Student: The target is an AA1-like domain-containing protein from Fusarium.

Its sequence: MASRELLVVILNHTNEELNLELESPSLEHAHWLASSDSRPPQEILAGESGMLRCEPNHMGRGFEGSVTYRIVGFEMNNKVTFSWNIPYVGLNKYNCSYPADAFNVKVLGGRGNQAVVVFVFEPSLRSDTN

The starting minibinder: NKLKDLLLRQLERELRKHARRRRRHHHHHHHDHHHHDEDDHDDIRFLKFLKNGLENADDDDDELIRILKVIFANFMKKQ

The two are predicted to dock like this:
Amino acid sequence: MASRELLVVILNHTNEELNLELESPSLEHAHWLASSDSRPPQEILAGESGMLRCEPNHMGRGFEGSVTYRIVGFEMNNKVTFSWNIPYVGLNKYNCSYPADAFNVKVLGGRGNQAVVVFVFEPSLRSDTN
Amino acid sequence: NKLKDLLLRQLERELRKHARRRRRHHHHHHHDHHHHDEDDHDDIRFLKFLKNGLENADDDDDELIRILKVIFANFMKKQ
Repeated sequence: MASRELLVVILNHTNEELNLELESPSLEHAHWLASSDSRPPQEILAGESGMLRCEPNHMGRGFEGSVTYRIVGFEMNNKVTFSWNIPYVGLNKYNCSYPADAFNVKVLGGRGNQAVVVFVFEPSLRSDTN
Repeated sequence: NKLKDLLLRQLERELRKHARRRRRHHHHHHHDHHHHDEDDHDDIRFLKFLKNGLENADDDDDELIRILKVIFANFMKKQ
């Protein structure tokens, strides 16, 4: 069976800094690749990007994980979470949690056994009709 | 999609270059204990993964293809 691998790219298209939460990241049935740039970065500065790479511990098993960042400068509702579920059979699934009144996350790509998924963290597109 | 095709050709070129470098290192006696071979392995793995992601992208998914271009360009700057 071909190795399943996931490359996650997080684009911080906001004016805010993202700091990795202390109890993040989370991986189930997977591990980070050995290279030094495969673990989630501690910070993603405004306008910058971060990458992480993981693979399953065992052939024939799905895996899942998440990474949570604190949005610096906010005291409440100040977390964004990027999540993945890569099943042994079936389609890859991705979920995000974020402060929807101020921010949005787009999910791009992420198909296949050796998937690249892009999470675009950006200002909310909701407009005020003042 | 012309951008997608161009990127795929460039990725294949880079993969061939890295494979050639790795074969040259493999034939040398192990006088250098620096992690050079590990870097080549990781670079090849990353480039293959990026190529596969680009191949799986829909031709009309312009935003994803442009993002993959940026990721590849950043990788090339660090070479």

What is the site like?

Tutor: It is mostly a surface of strands, where hydrophobic target residues such as Leu7, Val9, Leu11 and Val118 lie alongside charged Glu5, Glu55 and Lys106, with Arg111 on a loop. Every structure and effect described here is computed by a predictive model rather than measured.

Student: The starting design is our template, the best so far. What does R45K/D58Q/E63P do to it?

Tutor: In the binder, Arg45 on helix 2 forms salt bridges with target Glu5 and Glu55, loop residue Asp58 with target Arg111, and Glu63 on helix 3 with target Lys106. Computed binding goes down sharply, and no reliable pose emerges. Disrupted charge pairs or proline in a helix could be responsible.

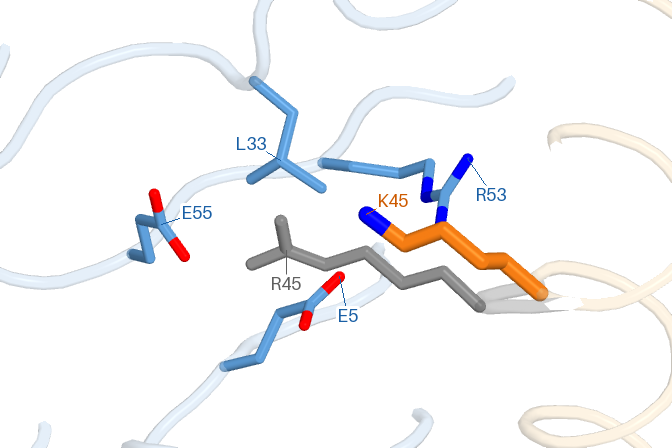
R45K near target Glu5 and Glu55, with the old side chain gray, the new one orange and target residues blue. Dashes in these pictures mark polar contacts in a single prediction; the description keeps to bonds found in a majority of the models.

Student: And D42G/F49Y?

Tutor: On helix 2, Asp42 grazes target Ser35, while Phe49 lies against target Glu5 to Leu7 and Gln114 to Val116. Predicted affinity holds about level, so the template stays. Gly42 brushes target Arg53, and Tyr49 hydrogen-bonds to target Glu5 and meets Leu7 and Arg53, perhaps offsetting the packing it loses.

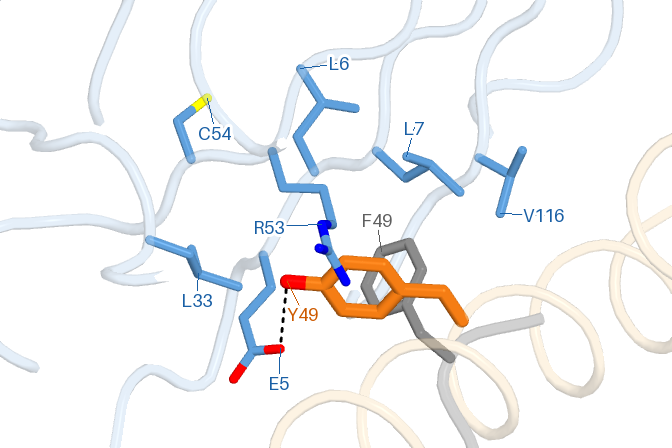
F49Y among target Glu5, Leu7, Arg53 and Val116.

Student: What about I67D?

Tutor: Ile67, on helix 3, rests on target Leu11 and Val118. Predicted affinity falls steeply. The binder cannot be placed with confidence, probably because burying a charge against hydrophobic side chains is costly.

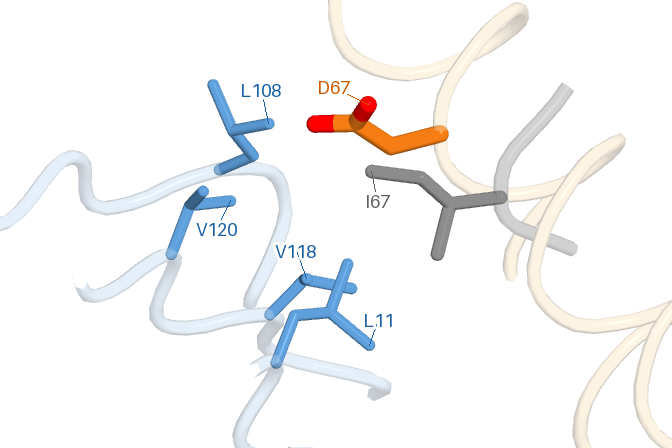
I67D beside target Leu11 and Val118.

Student: How does R45V/A57E/I67Y fare?

Tutor: Besides the binder's salt-bridging Arg45 and hydrophobic Ile67, this changes loop residue Ala57, which skims target Arg111. Computed binding goes down. The pose is uncertain; lost salt bridges or crowding by tyrosine might contribute.

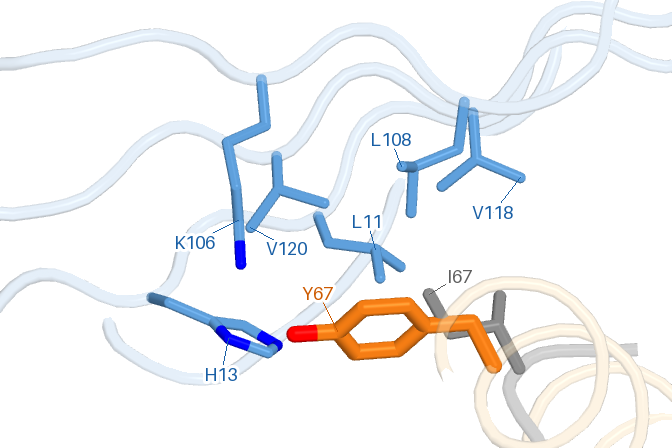
I67Y near target Leu11, Leu108 and Val118.

Student: What happens with N56H/L64F?

Tutor: Asn56, on helix 2, makes a backbone hydrogen bond to target Arg111, and Leu64, on helix 3, touches target Leu108 and Gly109. Predicted affinity rises, and this becomes the template. His56 keeps that bond and settles against target Arg111 and Gly112, while Phe64 additionally reaches target Val116 and Val118. Binder Asp61 also gains a salt bridge to Arg111. The rings plausibly cover more surface, though neither substitution can be credited alone.

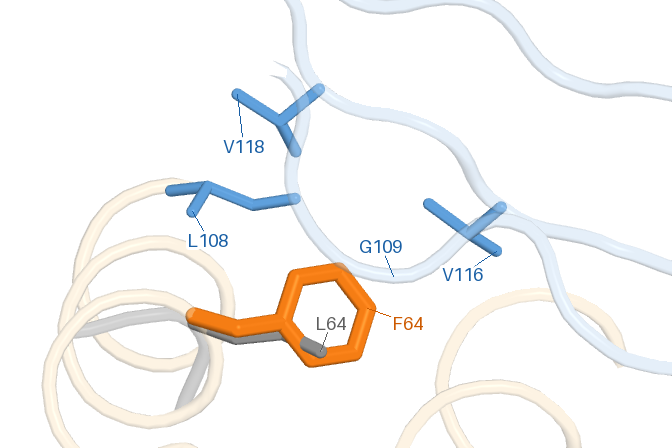
L64F with target Leu108, Gly109, Val116 and Val118.

Student: And R45G/E63A/F64L?

Tutor: These replace the binder's salt-bridging Arg45 and Glu63, plus the ring lying over target Val116 and Val118. The combination is expected to reduce affinity greatly. No dependable pose remains, perhaps because both helices lose support at once.

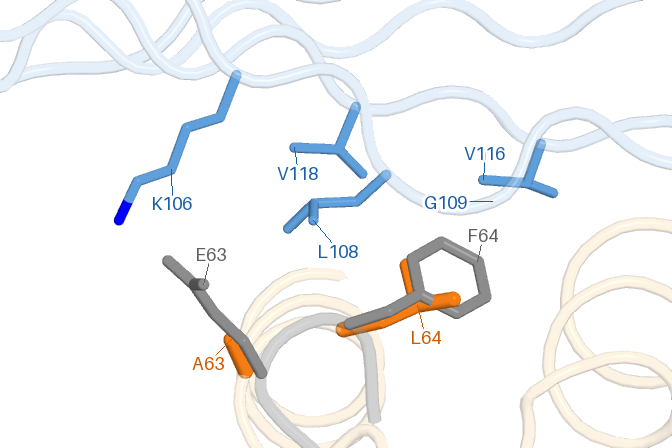
F64L and E63A near target Lys106, Leu108 and Val118.

Student: What does A57R/E63Y do?

Tutor: Binder Ala57 sits at the edge of target Arg111, and binder Glu63 pairs with target Lys106 while touching Leu108. Computed binding goes far down, leaving the placement unclear. Losing that pair, or bringing arginines together, may explain it.

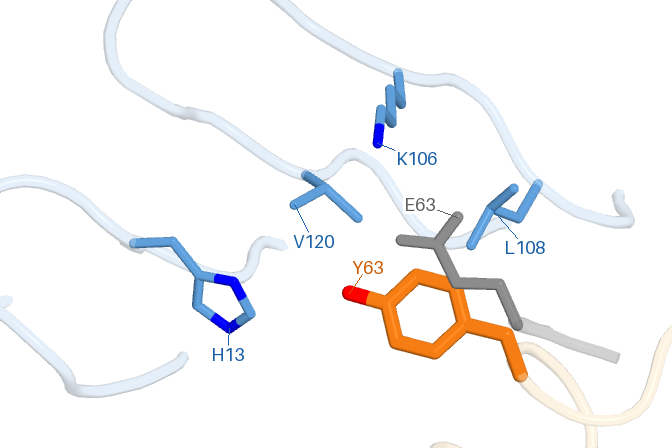
E63Y beside target Lys106 and Leu108.

Student: How about I71L?

Tutor: Ile71, on helix 3, contacts target Val9 and Met51. Predicted affinity rises substantially, and Leu71 joins the template. It has the same partners, so the contacts don't explain the gain. Leucine's different branching or greater preference for helices might help.

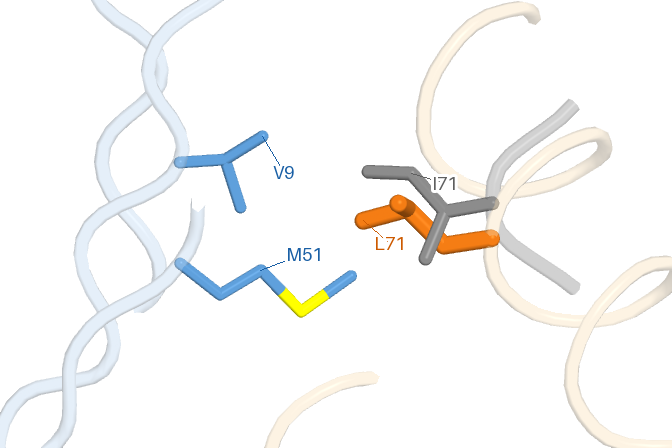
I71L with target Val9 and Met51.

Student: And F46Y?

Tutor: In this template, Phe46 on helix 2 leans on target Leu7 and Met51. Computed binding is essentially unchanged, and Phe46 stays. Tyrosine keeps those contacts, suggesting that its hydroxyl adds little.

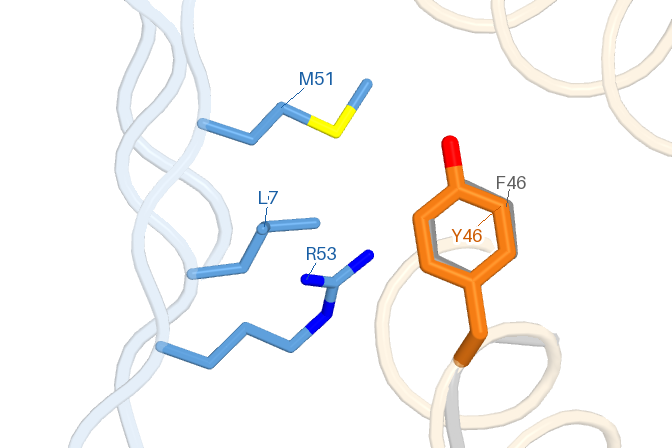
F46Y near target Leu7, Met51 and Arg53.

Student: What comes of F64V?

Tutor: Binder Phe64 now covers target Leu108, Gly109 and Val118. This substitution is expected to reduce affinity severely. There is no trustworthy pose; valine is probably too short to span the patch, and it suits helices less well.

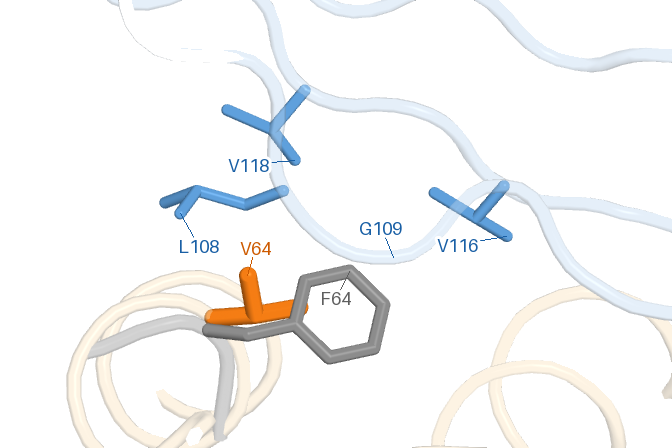
F64V overlaid on the earlier design's pose, by target Leu108, Val116 and Val118.

Student: What about F49L?

Tutor: Binder Phe49 touches target Glu5, Leu6, Leu7, Leu33, Gln114 and Val116. Predicted affinity hardly moves, and the template is kept. Leu49 retains only Glu5 and Gln114 of those partners, but binder Leu68 reaches target Val116 and binder Asp58 pairs with target Arg111, possibly compensating.

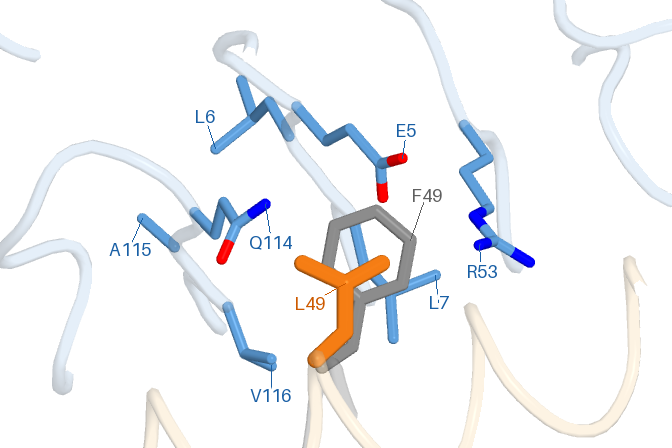
F49L among target Glu5, Leu7, Gln114 and Val116.

Student: And E63P by itself?

Tutor: It replaces the binder glutamate that engages target Lys106 and Leu108. Computed binding goes down heavily. Pro63 has no salt bridge and only grazes Leu108. Proline may also distort helix 3, so the loss need not come from charge alone.

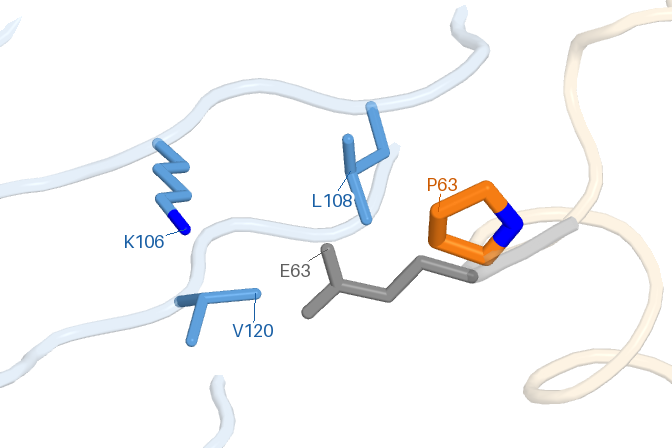
E63P near target Lys106, Leu108 and Val120.

Student: How does the round with N52T/I67E go?

Tutor: Asn52, on helix 2, hydrogen-bonds to target Gln114, and binder Ile67 sits on target Leu11 and Val118. Predicted affinity falls a long way. Thr52 scarcely reaches Gln114, while Glu67 holds a carboxylate against the hydrophobic patch. That mismatch echoes I67D, though the lost hydrogen bond may matter too.

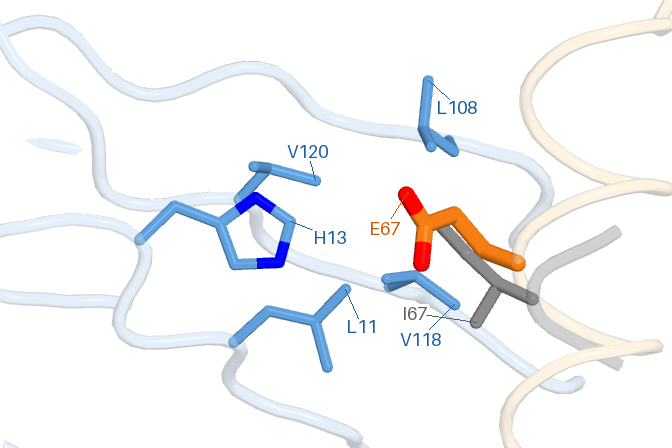
I67E beside target Leu11 and Val118.

Student: What does Q10M/N52S/D61E do?

Tutor: Gln10, on helix 1, has no consistent target contact; binder Asn52 bonds to target Gln114, and the binder's loop residue Asp61 pairs with target Arg111. Together the substitutions are expected to enhance affinity, and all enter the template. Ser52 hydrogen-bonds to the backbone of Gln114, Glu61 keeps the salt bridge, and Met10 still lacks a steady partner. Binder Asp42 also settles onto target Ser35. A better polar fit is plausible, but no substitution is isolated.

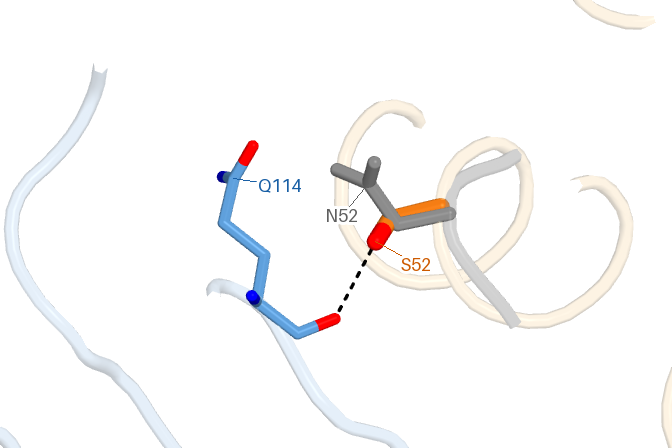
N52S with target Gln114.

Student: And K48T?

Tutor: Lys48, on helix 2, only brushes target Gln114. Computed binding stays about the same, so the template stands. Thr48 is equally peripheral, which probably explains why.

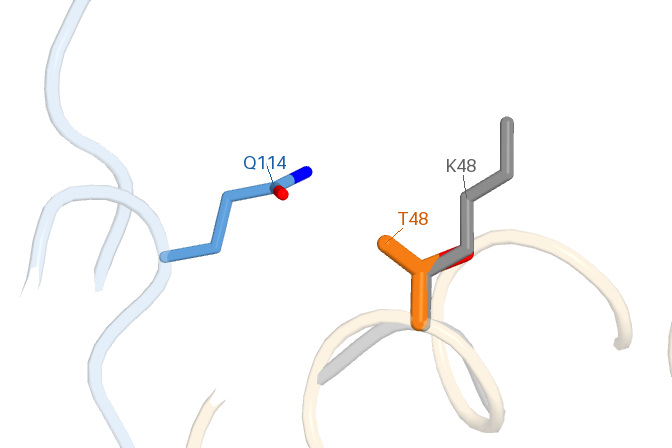
K48T near target Gln114.

Student: What happens with F49D/H56Y/E61H?

Tutor: Binder Phe49 spreads across the target strands around Leu7 and Val116, while binder His56 and Glu61 engage target Arg111. Predicted affinity falls sharply. Asp49 loses most of that packing and sits near the like-charged target Glu5, and His61 makes no salt bridge. Both seem likelier causes than Tyr56, which preserves histidine's contacts.

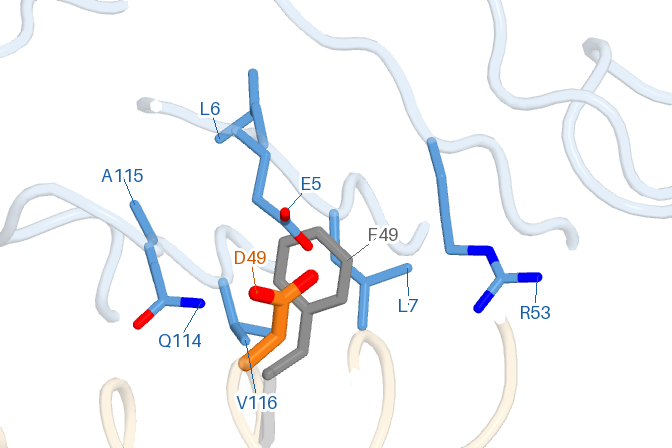
F49D among target Glu5, Leu7 and Val116.

Student: And R45K/H56E/I67K?

Tutor: Binder Arg45 bridges to target Glu5 and Glu55, binder His56 lies along the target's Arg111 loop, and binder Ile67 covers target Leu11 and Val118. Computed binding goes down drastically, with no credible pose. Lysine on the hydrophobic patch is a reasonable suspect, although the other substitutions may share the blame.

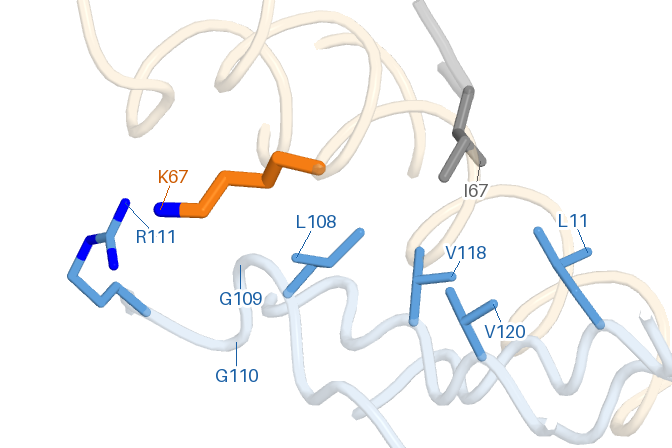
I67K overlaid on the earlier design's pose, by target Leu11, Leu108 and Val118.

Student: Which design is best overall?

Tutor: The one carrying Q10M/N52S/N56H/D61E/L64F/I71L. Its predicted affinity is far above that of the starting design, and its interface is modelled with confidence.

Its sequence: NKLKDLLLRMLERELRKHARRRRRHHHHHHHDHHHHDEDDHDDIRFLKFLKSGLEHADDDEDEFIRILKVLFANFMKKQ

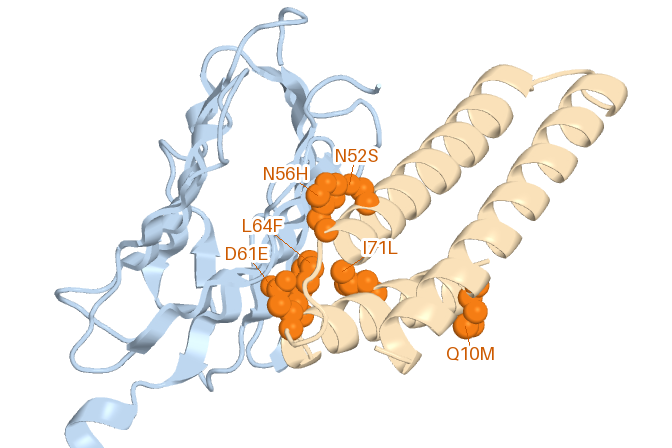
The final complex, with the target pale blue, the binder pale orange and side chains that differ from the start as orange spheres.

Student: So what does this target want from a binder?

Tutor: The predictions favor a hydrophobic face on helix 3: Phe64 over target Leu108, Val116 and Val118, Ile67 on target Leu11 and Val118, and Leu71 on target Val9 and Met51. On helix 2, position 46 accepts phenylalanine or tyrosine, and position 49 takes either of those or leucine.

Around that core, they favor complementary polar residues: Arg45 for target Glu5 and Glu55, Glu63 for target Lys106, Ser52 for target Gln114, and His56 with an acidic residue at 61 for target Arg111. Most of that polar evidence comes from combined substitutions.

They argue against charge at binder position 67, a side chain as small as valine at 64, proline at 63 and, less certainly, an acidic residue at 49.